Designing a nanobody against an HNH endonuclease family protein

The starting design is a 120-residue nanobody (VHH) that cannot be placed reliably on its target, an HNH endonuclease family protein from Klebsiella pneumoniae. Every structure and effect described here is a prediction, and none rests on a binding measurement.

Target sequence: YGSLEEDGSADPHTRDVLLLQSMLRITYTSPRTMHWITKVLRWLSVKAPRDVKHADLADLLKGYARSKVKETFSFEKDQQPQGFGISRIVFSYLDYLLLSDSSKRDFKFQFRTSIEHFYPQHPDKEQSGAVVSGSSLNLLGNLALVSVSANSKFSNSLPRAKAENFKDTIELQSPKLKRMAEITRNTNWDDQQITAHHEAMVTLLRDDVSLVEASGRSNPGR

Starting nanobody: EVQLAESGGGLVEPGGSLRLSCAASGRTLSRDPLGWGRQAPGKQRELVATILYDGFARYVDSVKGRFTISRDNAKNTVYLQMNSLKPEDTAVYYCNARLSSPNRPPTDSWGQGTQVTVSS

Predicted structure:
């Protein structure tokens, strides 16, 4: 599929479509959950081939992801899901939103089914000088979506040990987890960092809708 | 109670530049998400740019590449550098902070606004 122009450069909207399709494919892996494919096919079935633009398809796929996030994740603190109750699309879409234009070129979504507690539920040893309360452990701010093999590799290691010893693994798994590791390397990882990252991630999701509506591209057609 | 004060608006020709500033008092905003919104005549207020505590910024498509949001946590201030201004950028621009509280839902705080007019 025409992912490159004749001059060898990739069109930014083509890269977006490829990333968004791979994000949805690895998030919705069963026939019962693959409704996004049906939505794309219906959208295509009413268009002439020359009227199909990558930017419009990217908007459709983003709109699908947004609707699924809205269905499963409240922006109100007292109604937010925690721990394993957080839908995988929330993690996957955050990972997408955290990619810069240059990072989109290199990042590939991997199959990921494990919710990683960056500060572990059962740490191998107590983190010196840092305070992580039980109420912080299951916040989105302490969690990331990773593969089963990455989760096993991290085990019950403390955040600094994960950040220092598994840098390459972290970068392959999740832009969100990479950001958590960077915070840990620059400062530490306690309740303050978990809460700040949590609020930043919730704000990123909430404002994604507002930024799209402001551009005048929030017209879904139905 | 936080107070947000915008400055730097004005009249500018198409293609010109302006830098908006927003000084905050009453609360240190170093951990809070900040942003800029705008309201054109007859339209609802829309968010234009956001910046997280660590400098991660996002923009509405219509200003991407032209506007730059930044924050100076030491001065408790957020900025919007606006380049290559177009007549459609004409609006009242508002500073935004997303304030969290341990026992309450997050609330938006907005400034009084500063007028930006892009006209030949």

Each round makes substitutions in the incumbent, the best nanobody so far, and they carry forward only if the variant replaces it. CDR1, CDR2 and CDR3 are the nanobody's binding loops.

1. D108I replaces an acidic CDR3 residue, whose contacts cannot be assigned, with a hydrophobic one. The variant comes out far ahead in the prediction and becomes the incumbent. The nanobody now has a defined placement, yet I108 makes no consistent contact with the target, so direct contacts do not explain the gain.

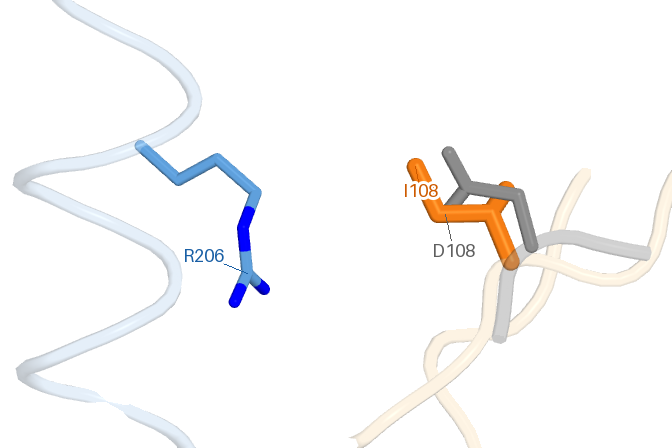
D108I is shown with target R206, with the old side chain gray, the new one orange and the target blue. Throughout, dashed lines are the polar contacts of just the one model drawn; the text goes by what most predictions agree on, which may be fewer bonds.

2. This round makes L52F + R58D + P106L. In CDR2, L52 rests on target A200, while R58 lies against target L204 and forms a salt bridge with target D208. In CDR3, P106 grazes target E199 and R206. Predicted affinity is far lower, and the incumbent stays. The variant cannot be placed reliably. Turning an attraction to target D208 into a repulsion is a plausible cause, although the substitutions are not tested separately.

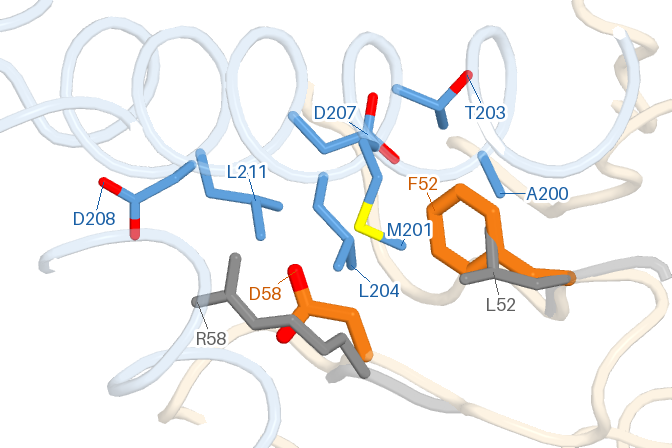
L52F and R58D are laid onto the earlier pose, with target residues including A200, L204 and D208.

3. S30R + R31N shifts an arginine along CDR1, where S30 has no lasting target contact and R31 leans on target A196. Predicted affinity is about the same, and neither substitution is kept. N31 still meets A196, and R30 finds no regular partner. Elsewhere, binder P102 gains contact with target T195, while binder L47 and F56 lose target L211 and L204, respectively. Arginine appears dispensable at position 31.

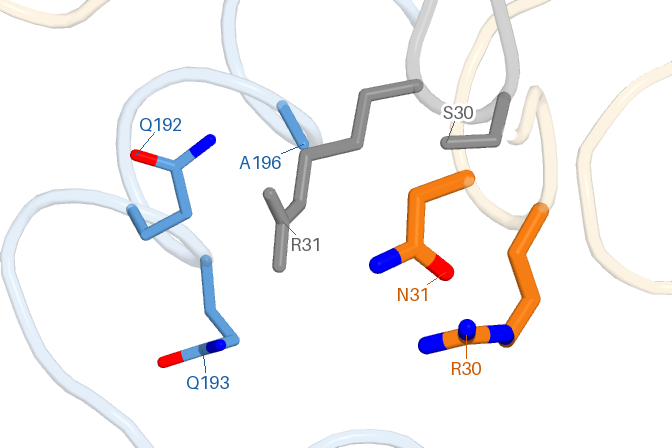
S30R and R31N appear with target Q192, Q193 and A196.

4. R31G + D54Y removes the side chain resting on target A196 and replaces the CDR2 aspartate that pairs with target R179. Together they are expected to reduce affinity sharply, and both are dropped. No dependable binding position remains. Tyrosine cannot supply the salt bridge, and glycine may loosen CDR1; either could contribute.

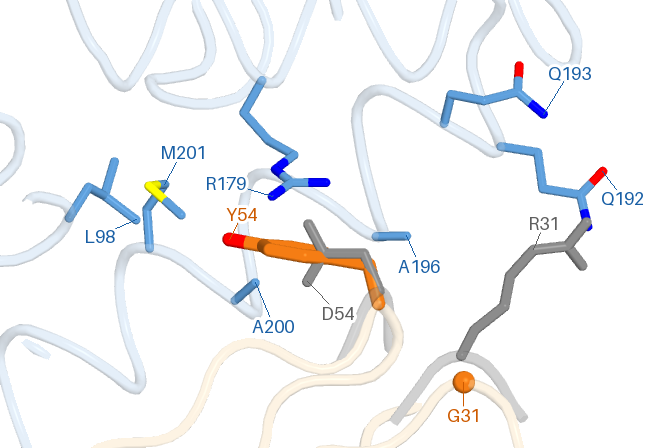
R31G and D54Y are drawn with target residues including R179, Q192 and A196.

5. P33K + P106I replaces two prolines: P33 of CDR1 sits against target T203, and P106 brushes target E199 and R206. The variant is expected to be a much weaker binder and is set aside. Its placement is too uncertain to reveal a cause. Lysine may fit poorly at position 33, or CDR3 may need the rigidity of P106.

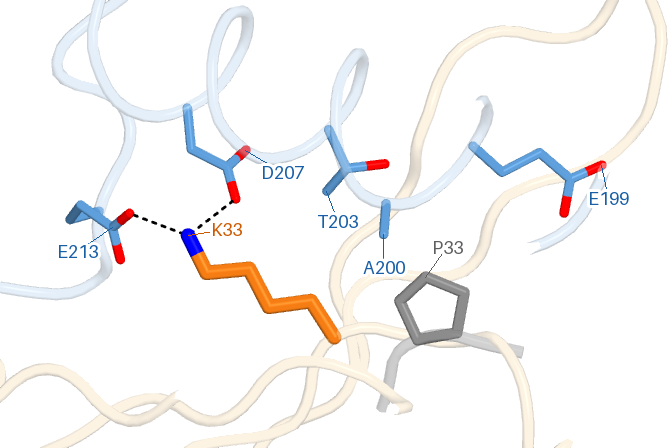
P33K is shown with target residues including E199, A200 and T203.

6. Next comes R31Y + P33N + T107N. R31 contacts target A196, P33 contacts target T203, and T107 of CDR3 has no consistent partner. Predicted affinity is far higher, making this the new incumbent. Y31 lies against target Q192 and hydrogen-bonds to it. N33 touches target A200 and T203 and hydrogen-bonds to the latter, which a proline side chain cannot do. Binder Y53 also gains target H197, while N107 remains unengaged. The new CDR1 contacts probably help, but no single substitution can take the credit.

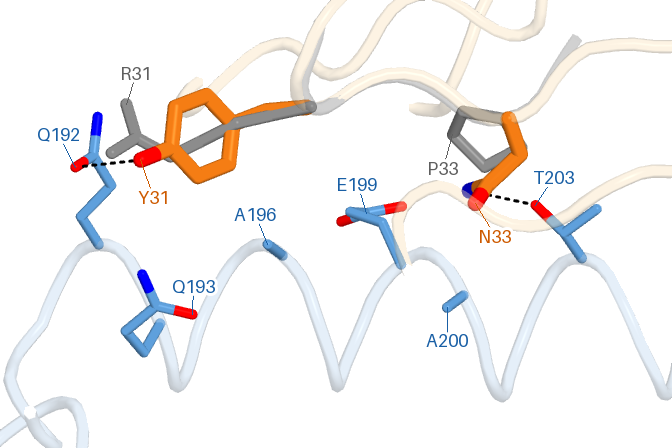
R31Y and P33N appear with target residues including Q192, A200 and T203.

7. Y53F + S100V removes the hydroxyl from a CDR2 ring lying on target A196, H197 and A200, and replaces a CDR3 serine that skims target E199. The pair is expected to enhance affinity and carries forward. F53 keeps the tyrosine's partners and adds target I183, while V100 settles against target T195 and E199. Binder Y31 gains a hydrogen bond to target Q193 and contact with target A196, and binder D54 reaches I183. Better nonpolar packing is the likely benefit.

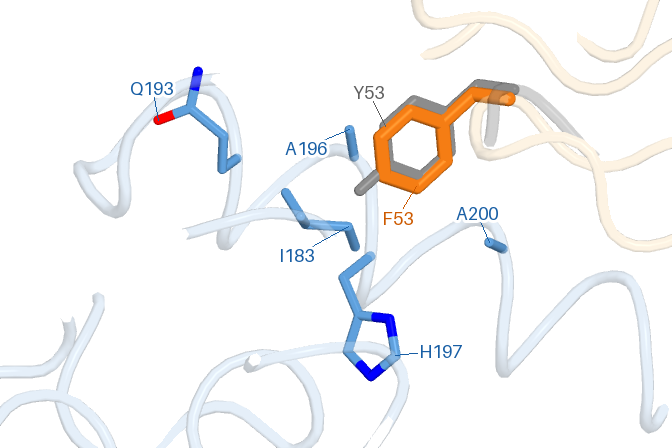
Y53F is drawn with target I183, Q193, A196, H197 and A200.

8. Y31Q + L52P + D54E alters three interface residues. Y31 engages target Q192, Q193 and A196; L52 covers target A200 and T203; D54 pairs with target R179 and touches target I183. The variant falls far behind in the prediction and is discarded. It has no reliable placement. Proline may distort CDR2, glutamate may carry its charge too far out, or glutamine may pack less well than tyrosine.

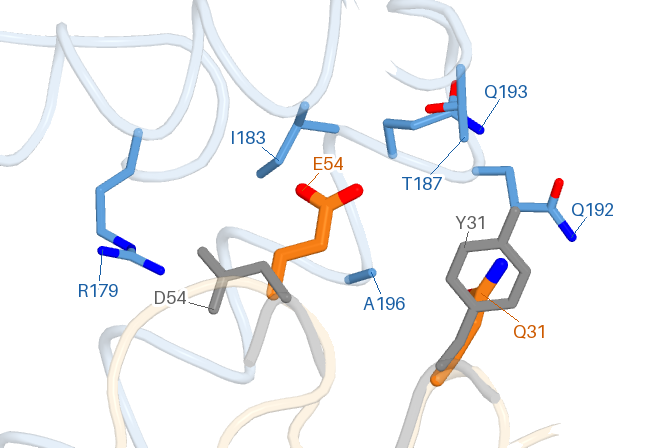
Y31Q and D54E are laid onto the earlier pose, with target residues including R179, I183 and Q192.

9. V100A trims the side chain that meets target T195 and E199. This is expected to hurt, so valine stays. A100 retains only E199, the nanobody shifts, and binder L52 loses target T203. This isolated substitution suggests that valine's branched bulk helps seat the nanobody, consistent with the slight contact made earlier by serine.

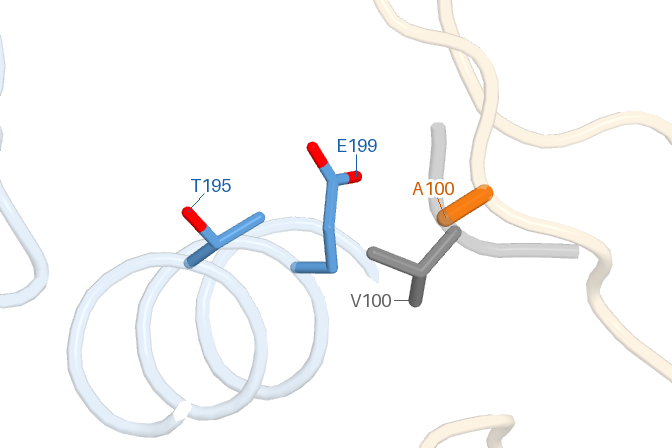
V100A is shown with target T195 and E199.

10. Y31K + S109I replaces the tyrosine that engages target Q192, Q193 and A196, along with a CDR3 serine lacking regular contacts. Predicted affinity is lower, and the incumbent holds. K31 keeps only a hydrogen bond to Q192, I109 finds no lasting partner, and binder D54 loses target I183. Lost packing at position 31 is a reasonable explanation, though S109I may contribute.

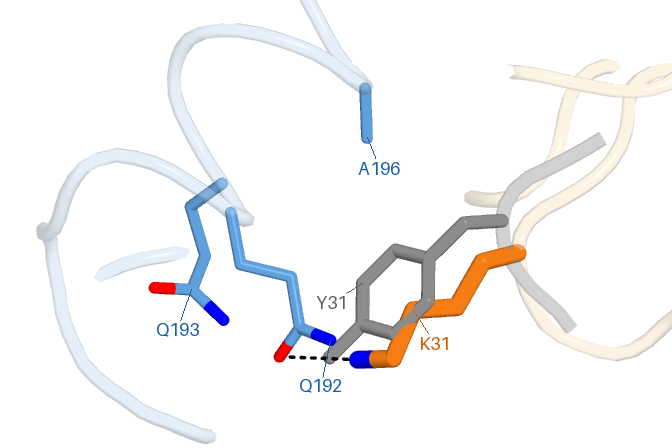
Y31K appears with target Q192, Q193 and A196.

11. F56L exchanges a CDR2 ring resting on target L98 and R179 for a smaller aliphatic group. The variant is expected to be a weaker binder and is not kept. L56 only grazes those residues, and binder D54 and R58 lose their packing against target I183 and D208, respectively. Hydrophobicity alone seems insufficient here: a broad, flat ring probably spans the target's leucine and arginine better.

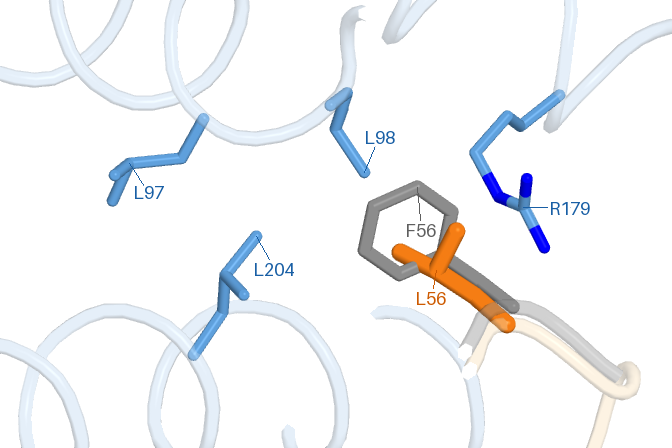
F56L is drawn with target L97, L98, R179 and L204.

12. Y31L puts leucine in place of the tyrosine that hydrogen-bonds to target Q192 and Q193 and lies against target Q192 and A196. The two designs come out about level in the prediction, and tyrosine is retained. L31 preserves the packing without the hydrogen bonds. Lysine, by contrast, keeps a hydrogen bond but loses the packing, which suggests that packing matters more here.

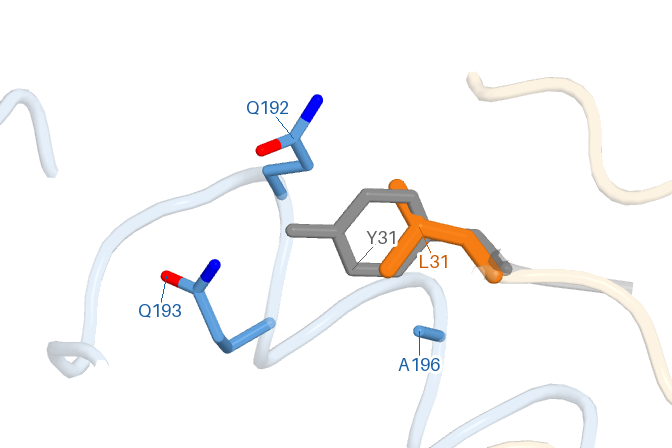
Y31L is shown with target Q192, Q193 and A196.

13. I108V shortens a side chain that has no persistent target contact. Predicted affinity is essentially unchanged, and isoleucine stays. V108 is likewise unengaged. Since both residues serve where aspartate fares poorly, removing the charge or adding a branched hydrophobic group may act indirectly, perhaps through the shape of CDR3.

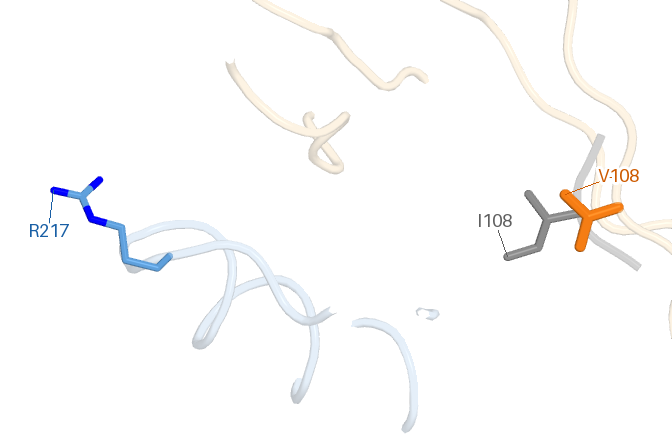
I108V appears with target R217.

14. This round makes F53Y + R58N + S109W. F53 sits among target I183, A196, H197 and A200; R58 pairs with target D208, though near the like-charged target R66; S109 has no regular partner. The combination is expected to reduce affinity and is dropped. Y53 loses I183, N58 merely brushes target L204, and W109 gains target P220. Binder Y31 loses its hydrogen bond to target Q193, and binder D54 loses I183. The restored hydroxyl and the missing salt bridge are both plausible costs.

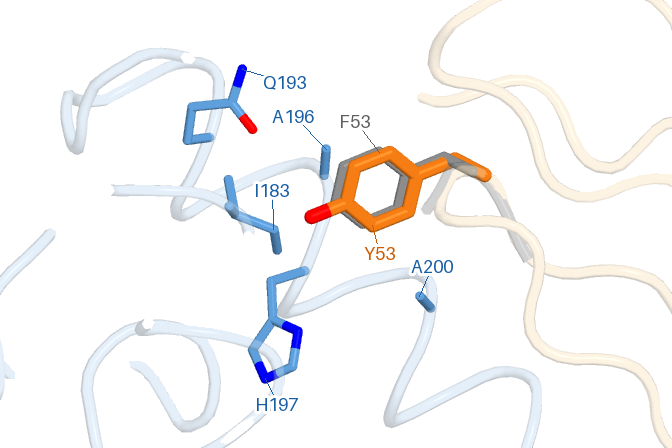
F53Y is drawn with target I183, Q193, A196, H197 and A200.

15. F53V puts a small branched residue in place of the ring contacting target I183, A196, H197 and A200. The variant comes out far behind in the prediction, so phenylalanine stays. V53 reaches only A196. Binder Y31 loses its contacts with target Q193 and A196, although binder N33 gains a hydrogen bond to the backbone of target E199. Valine is probably too small for a site that either aromatic residue covers more fully.

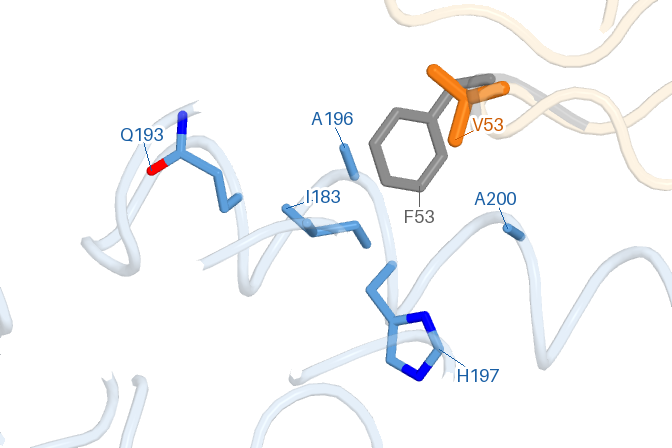
F53V is shown with target I183, Q193, A196, H197 and A200.

16. D54N + F56S + P105V changes both CDR2 partners of target R179: D54, which also touches target I183, and F56, which also touches target L98. P105 of CDR3 has no consistent contact. Predicted affinity is far lower, and the incumbent stands. The variant has no trustworthy placement. Losing both the charge pairing and the ring beside R179 is a likely cause, though an effect of P105V cannot be excluded.

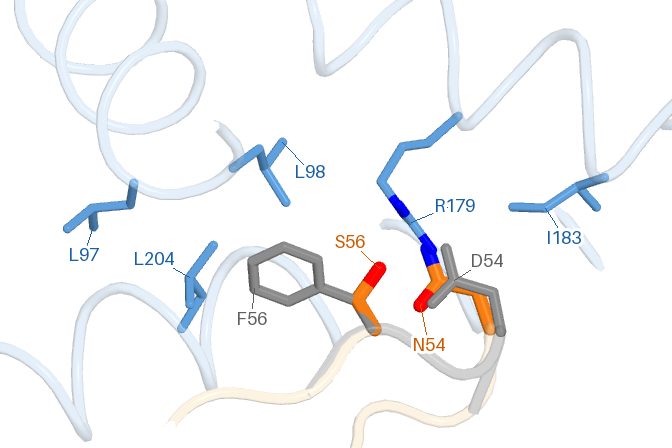
D54N and F56S are laid onto the earlier pose, with target residues including L98, R179 and I183.

The best design overall is the incumbent from round 7, carrying R31Y + P33N + Y53F + S100V + T107N + D108I. Its predicted affinity is far higher than that of the starting design, and its interface is modelled with confidence.

Final nanobody: EVQLAESGGGLVEPGGSLRLSCAASGRTLSYDNLGWGRQAPGKQRELVATILFDGFARYVDSVKGRFTISRDNAKNTVYLQMNSLKPEDTAVYYCNARLVSPNRPPNISWGQGTQVTVSS

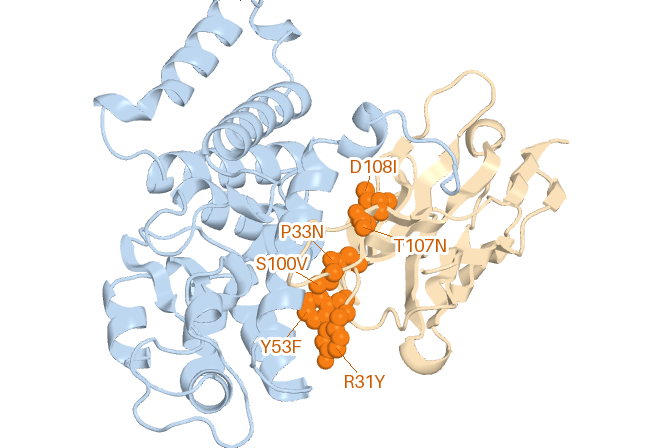
The final complex has the target in pale blue, the binder in pale orange and the side chains that differ from the start as orange spheres.

On this largely helical target surface, the predictions favor close nonpolar packing supported by complementary charges. The clearest preferences come from single substitutions in the binder: an aromatic ring at 53, probably best as phenylalanine, against target I183, A196, H197 and A200; phenylalanine at 56 against target L98 and R179; and valine at 100 against target T195 and E199. Binder position 31 accepts tyrosine or leucine over target Q192 and A196. Position 108 favors isoleucine or valine over aspartate, despite lacking a consistent contact.

Evidence from combined substitutions, which is less certain, favors keeping binder D54 opposite target R179, binder R58 opposite target D208, and binder N33 and L52 against target A200. In the model, binder T50 and R98 also engage target D207, through a hydrogen bond and a salt bridge respectively, but neither is varied. The predictions argue against shrinking the side chains at 53, 56 or 100 and, more tentatively, against lysine at 31 or 33, proline at 52, replacing P106, or disturbing the salt bridges made by D54 and R58.